Client: The target is an NAD(P)-dependent oxidoreductase from Actinomycetes, possibly just one domain of it. What chemical problem does its surface pose?

Consultant: It mixes alanines and prolines, which offer little to grip, with charged arginines and glutamates. A binder has to fit closely against the small groups while keeping the charges paired or in water. Every structure and binding outcome here is computed, and none is measured.

Client: The target sequence is: MRGADMSEHVSAPGGVVRRVGFIGLGSQGGPMARRIAESGFPTTLWARRPAAVEPFADTPAAVAASPAELGAACDLVCVCVVDDAGVEEVVGGVLPEMAEGGIIAVHSTVHPDTCRRLAERAAARGVDLVDAPVSGGERPRCAGACW

The starting antibody Fv is: VH: EVQLQESGPSLVKPSQTLSLTCSVTGDSNSYDGWSWIRKFPGNKLEYMGYIYGEEYPYYHPSLKSRISITRDTSKNQYYLQLNSVTTEDTATYYCAREAMKYWGQGTSVTVSS VL: DIVLTQSPATLSVTPGDSVSLSCRASQSIIFPLHWYQQKSHESPRLLIKYADKLHSGIPSRFSGSGSGTDFTLSINSVETEDFGMYFCQQSNGGLATFGGGTKLEIK

Numbering is sequential along each chain. How would heavy-chain Tyr52Trp, in CDR-H2, change the interaction?

Consultant: The starting design is our reference, and it has no reliable pose, so Tyr52 has no known partners. The swap is predicted to weaken binding. The variant has no reliable pose either, which leaves the cause open.

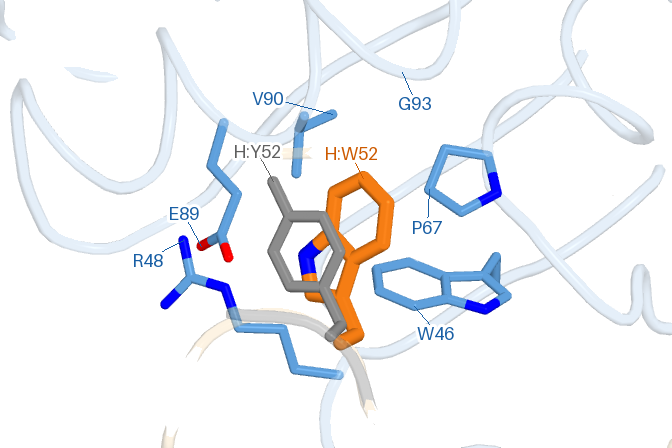
Heavy-chain Tyr52Trp near target Trp46, Arg48 and Glu89, with the old binder laid onto the new pose, the old side chain gray, the new one orange and target residues blue. Throughout, dashed lines are the polar contacts of just the one model drawn; some don't hold up in repeat predictions, and the text doesn't count them.

Client: Is the binder improved by heavy-chain Tyr52Phe?

Consultant: It appears not; predicted binding worsens. Phenylalanine keeps the ring and drops the hydroxyl, but without a settled pose I can't point to a lost hydrogen bond.

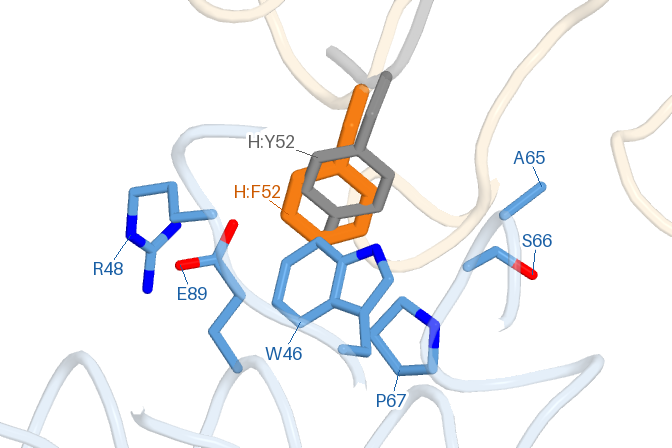
Heavy-chain Tyr52Phe with target Trp46, Pro67 and Glu89.

Client: Is heavy-chain Tyr52Ser likely to be harmful?

Consultant: Yes, it is predicted to be. Serine offers a hydroxyl without the ring, and the pose stays uncertain. Since larger, smaller and less polar replacements all fall short, tyrosine's particular combination may matter.

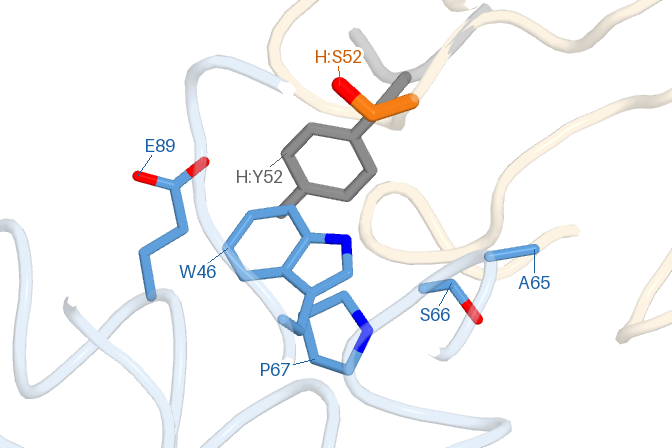
Heavy-chain Tyr52Ser with target Trp46, Ser66 and Glu89.

Client: Would light-chain Asp52Ala, in CDR-L2, hurt how the binder sticks?

Consultant: This aspartate has no established contacts, and yes, the swap is predicted to hurt. It removes a negative charge, but no dependable pose shows what that charge does.

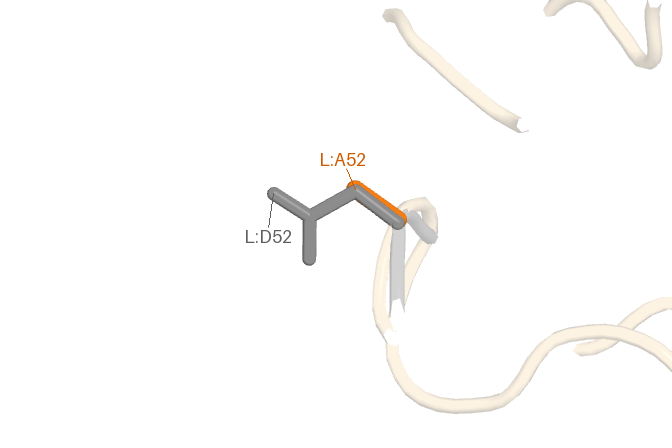
Light-chain Asp52Ala, with the old binder laid onto the new pose and no target residue close enough to draw.

Client: In which direction does heavy-chain Tyr56Arg push binding?

Consultant: Tyr56 lies in CDR-H2, with its partners unknown. The prediction moves downward. A flexible cation replaces an aromatic ring, and the binder still finds no definite placement.

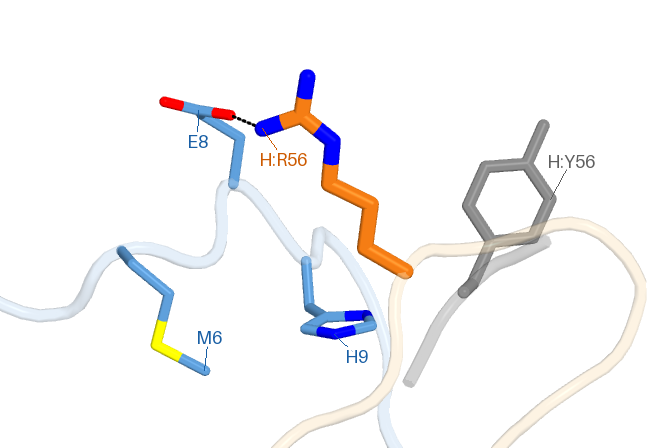
Heavy-chain Tyr56Arg near target Met6, Glu8 and His9, with the old binder laid onto the new pose.

Client: And how would the opposite charge, heavy-chain Tyr56Asp, change things?

Consultant: It is expected to weaken binding, again with no trustworthy pose. As both charges do worse, losing the ring may matter more than the sign of the charge.

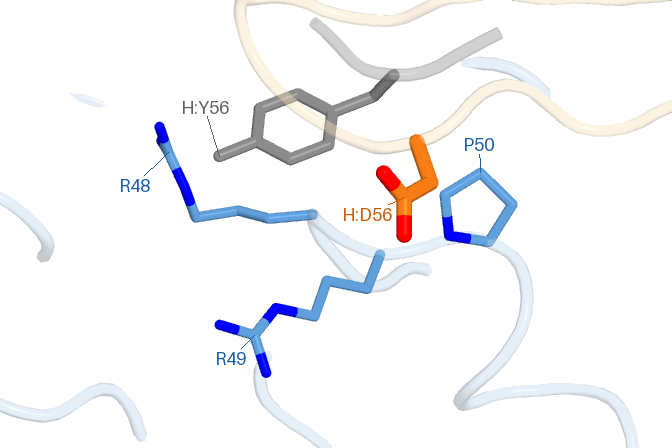
Heavy-chain Tyr56Asp with target Arg48, Arg49 and Pro50.

Client: Does light-chain Asp52Ser improve the binder?

Consultant: It appears not; modelled binding declines. Serine is small and polar, yet that doesn't make up for the aspartate, and the pose remains unresolved.

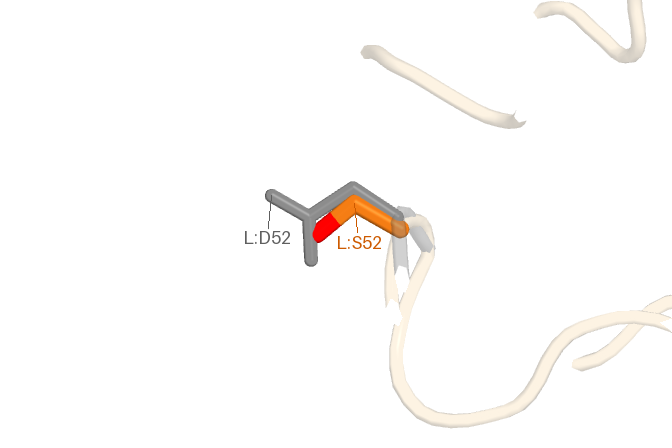
Light-chain Asp52Ser, with the old binder laid onto the new pose and no target residue within drawing range.

Client: Is light-chain Asp52Asn likely to do harm?

Consultant: Yes, the prediction is worse. Asparagine nearly matches aspartate's shape but is neutral. Alanine, serine and asparagine all lack the charge, which suggests it is useful, though none gives a pose that could confirm this.

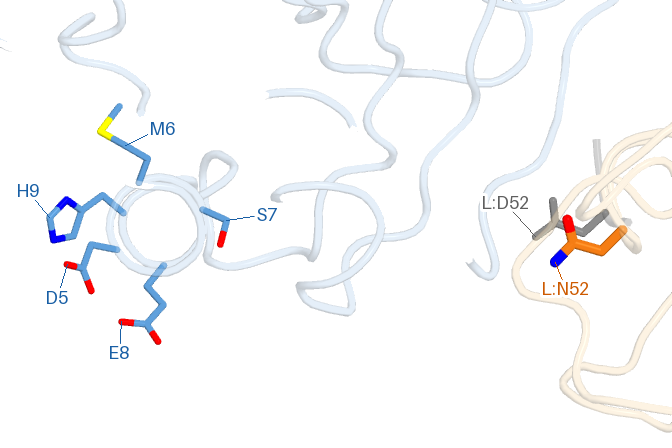
Light-chain Asp52Asn with target Asp5, Ser7, Glu8 and His9.

Client: Would heavy-chain Tyr31Trp, in CDR-H1, hurt?

Consultant: Tyr31 has no assignable contacts in the reference. Yes, the swap is predicted to hurt. The larger ring brings no convincing pose, so the reason is unclear, and the starting design remains the reference.

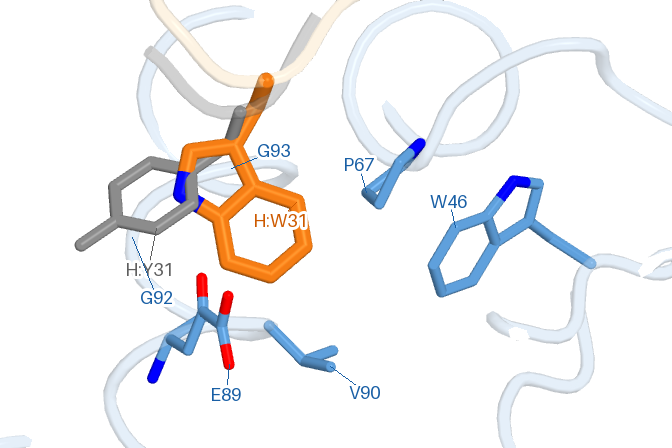
Heavy-chain Tyr31Trp with target Glu89, Gly92 and Gly93.

Client: Which way does heavy-chain Gly33Ser push binding?

Consultant: This CDR-H1 glycine likewise has no known partner. Predicted binding goes sharply upward, and the variant becomes the reference. A pose now emerges, with Ser33 resting against target Ala65 and hydrogen bonding to its backbone. A short polar side chain plausibly suits this spot because it can bond to exposed backbone without holding the two surfaces apart. Replacing glycine may also steady the loop.

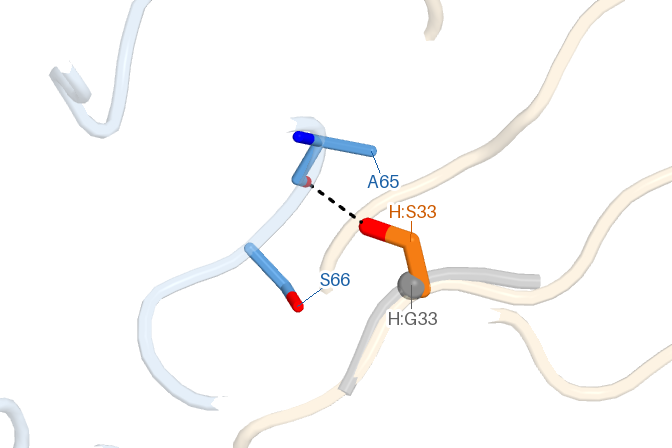
Heavy-chain Gly33Ser with target Ala65 and Ser66.

Client: With Ser33 in place, how would light-chain Tyr50Arg change the interaction?

Consultant: That CDR-L2 tyrosine lies against target Ala72 and Ala73. The swap is predicted to weaken binding. Arginine keeps the Ala72 contact, loses Ala73 and brings its positive charge close to target Arg19. Repulsion and poorer coverage of the alanines probably both contribute.

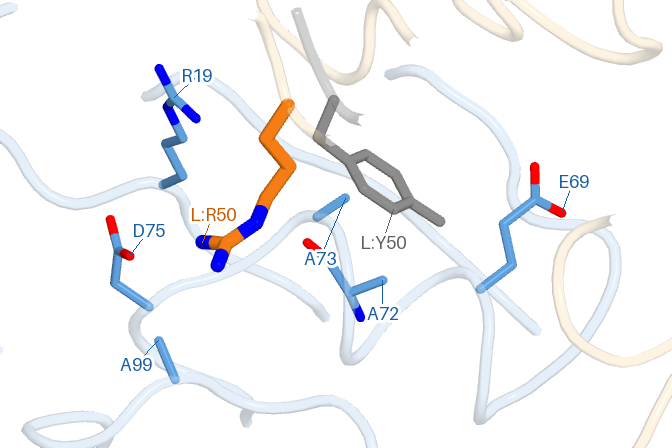
Light-chain Tyr50Arg with target Arg19, Glu69, Ala72 and Ala73.

Client: Is this reference improved by heavy-chain Tyr52Trp?

Consultant: Here Tyr52 nestles against target Trp46, Arg48, Ser66 and Pro67, and hydrogen bonds to target Glu89. It appears not; predicted binding is far worse. The variant no longer holds a credible pose. I infer that the bulkier indole can't reproduce both the fit of tyrosine's ring and the reach of its hydroxyl.

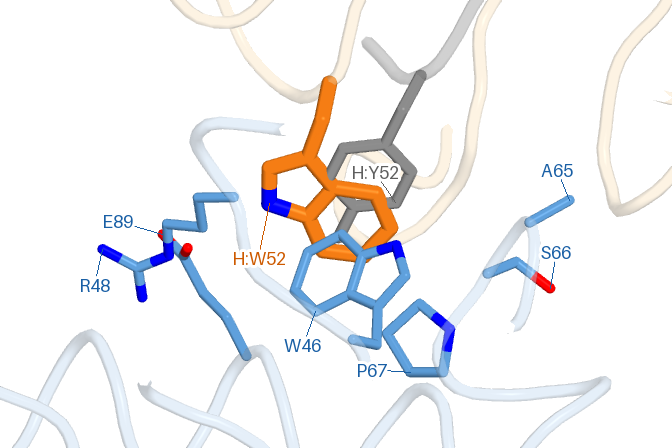
Heavy-chain Tyr52Trp in the Ser33 background, with target Trp46, Arg48, Pro67 and Glu89.

Client: Is heavy-chain Asp32Gly likely to be harmful?

Consultant: Asp32, in CDR-H1, only grazes target Ser66 and Ala68. Yes, it is predicted to be very harmful. Glycine grazes the same residues, while a backbone hydrogen bond between light-chain Gly94 and target Val63 disappears. The local contacts don't explain so large a drop. Perhaps glycine loosens the loop that presents Ser33.

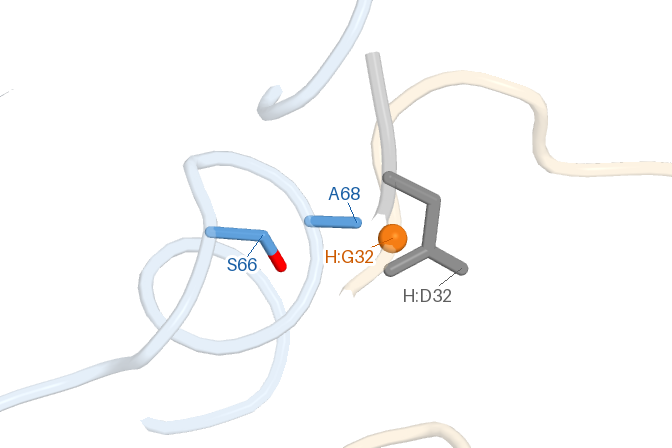
Heavy-chain Asp32Gly with target Ser66 and Ala68.

Client: Would light-chain Gly93Tyr, in CDR-L3, hurt?

Consultant: The glycine just brushes target Val63. No, the swap is actually predicted to help, and this variant becomes the reference. Tyr93 packs against target Ala57 and Val63, and heavy-chain Tyr31 gains a backbone hydrogen bond with target Ala68. In exchange, heavy-chain Tyr52 loses touch with target Arg48, and light-chain Gly94 loses its bond to target Val63, so that bond seems dispensable. The ring likely helps by covering a nonpolar patch that glycine leaves bare.

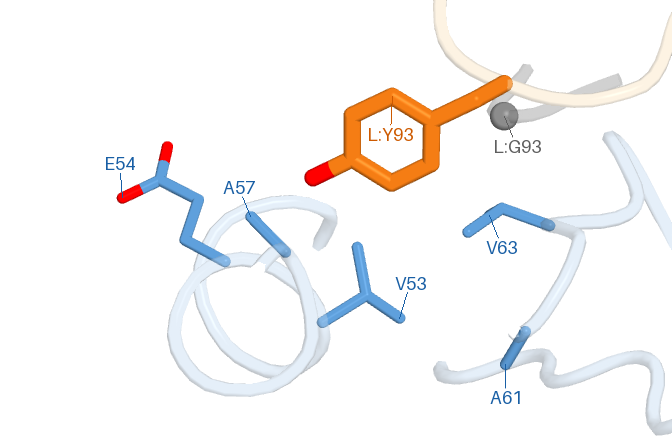
Light-chain Gly93Tyr with target Glu54, Ala57 and Val63.

Client: Carrying Ser33 and Tyr93 forward, in which direction does heavy-chain Gly53Tyr push binding?

Consultant: This CDR-H2 glycine makes no lasting contact with the target. The prediction falls steeply. Tyrosine makes no lasting contact either, but the interface shifts. Heavy-chain Lys101 loses its salt bridge to target Glu69, heavy-chain Ala99 leaves target Ala68, and heavy-chain Glu98 trades an unfavorable neighbor, target Glu69, for another, target Glu97. Light-chain Ile30 picks up target Pro60, evidently too little to compensate. The loop may need glycine's small size or backbone freedom here.

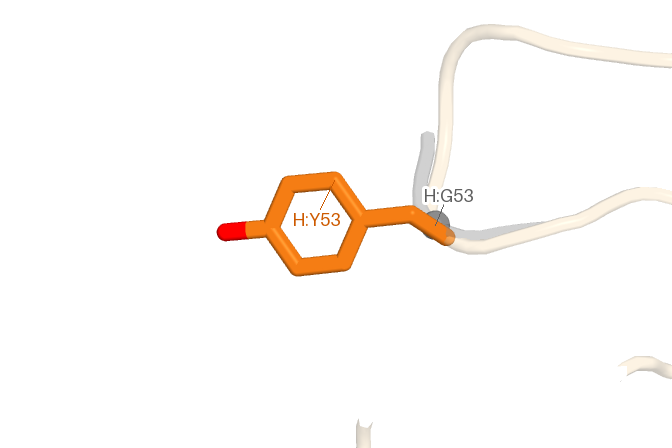
Heavy-chain Gly53Tyr, with no target residue near enough to draw.

Client: How would light-chain Phe31His, in CDR-L1, change the interaction?

Consultant: Phe31 presses against target Arg19, Pro42 and Ala73. The swap is expected to weaken binding greatly. Histidine makes only glancing contact with Arg19 and Pro42, and none with Ala73. The heavy chain shifts too: Lys101 and Ala99 lose their contacts with target Glu69 and Ala68 respectively, and Glu98 moves from target Glu69 toward target Glu97. A smaller, more polar ring probably fills this spot poorly, unsettling both chains.

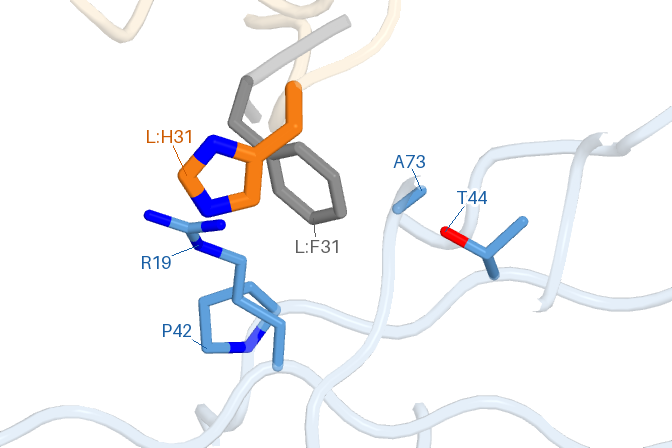
Light-chain Phe31His with target Arg19, Pro42, Thr44 and Ala73.

Client: Now that light-chain Tyr93 is present, does heavy-chain Tyr52Trp improve the binder?

Consultant: In this reference, Tyr52 contacts target Trp46, Ser66 and Pro67 and keeps its hydrogen bond to target Glu89. It appears not; computed binding is much worse. The pose becomes unreliable again. Tryptophan fares worse in every background tried, which suggests a poor fit at this position itself.

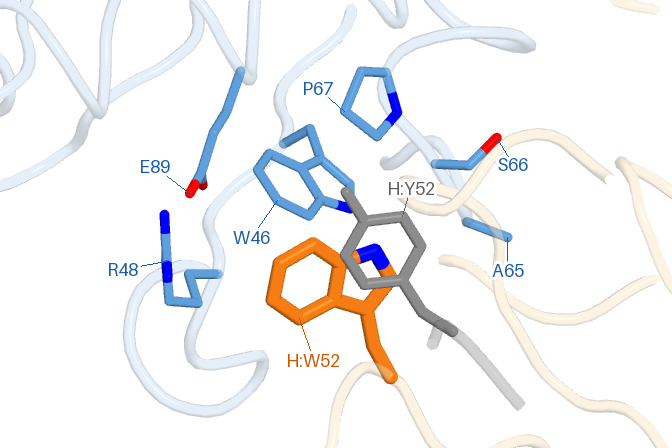
Heavy-chain Tyr52Trp in the Ser33 and Tyr93 background, with target Trp46, Ser66, Pro67 and Glu89.

Client: Which design comes out best overall?

Consultant: The one with heavy-chain Gly33Ser and light-chain Gly93Tyr. It is predicted to bind far better than the start, although confidence in its interface is only moderate.

Its sequence is: VH: EVQLQESGPSLVKPSQTLSLTCSVTGDSNSYDSWSWIRKFPGNKLEYMGYIYGEEYPYYHPSLKSRISITRDTSKNQYYLQLNSVTTEDTATYYCAREAMKYWGQGTSVTVSS VL: DIVLTQSPATLSVTPGDSVSLSCRASQSIIFPLHWYQQKSHESPRLLIKYADKLHSGIPSRFSGSGSGTDFTLSINSVETEDFGMYFCQQSNYGLATFGGGTKLEIK

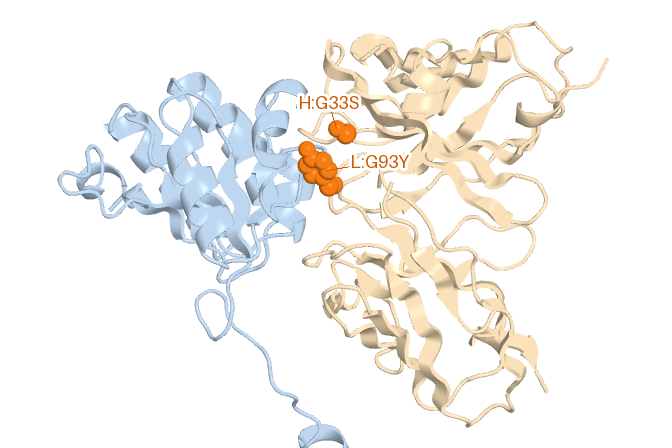
The whole final complex, with the target pale blue, the binder pale orange and the side chains that differ from the start as orange spheres.

Client: So what does this target want from a binder?

Consultant: The predictions favor a short hydrogen-bonding side chain against its exposed backbone, with aromatic rings on the surrounding patches. On the heavy chain, that means Ser33 at target Ala65, and Tyr52 lying by target Trp46 and Pro67 while bonding to target Glu89. Heavy-chain Tyr31 covers target Glu89, Gly92 and Gly93, and heavy-chain Tyr56 lies against target Arg48 and Arg49, though swaps at those two positions were judged only without a pose. On the light chain, the favored rings are Phe31 at target Arg19, Pro42 and Ala73, Tyr50 at target Ala72 and Ala73, and Tyr93 at target Ala57 and Val63.

They also favor matched charges. In the final model, light-chain Asp52 forms a salt bridge with target Arg19, which may explain why its neutral replacements fare worse, and heavy-chain Lys101 pairs with target Glu69. Two like-charge pairings remain untested: heavy-chain Glu98 near target Glu69, and light-chain Lys53 near target Arg19.

Client: And what should a designer avoid?

Consultant: The predictions argue against adding positive charge beside target Arg19, putting histidine in place of light-chain Phe31, or enlarging heavy-chain Tyr31 or Tyr52 to tryptophan. They also favor keeping heavy-chain Asp32, which hydrogen bonds to target Ser66 in the final model, and heavy-chain Gly53, even though it makes no steady contact. Replacing a glycine pays off in these models only where the new side chain has target surface to meet.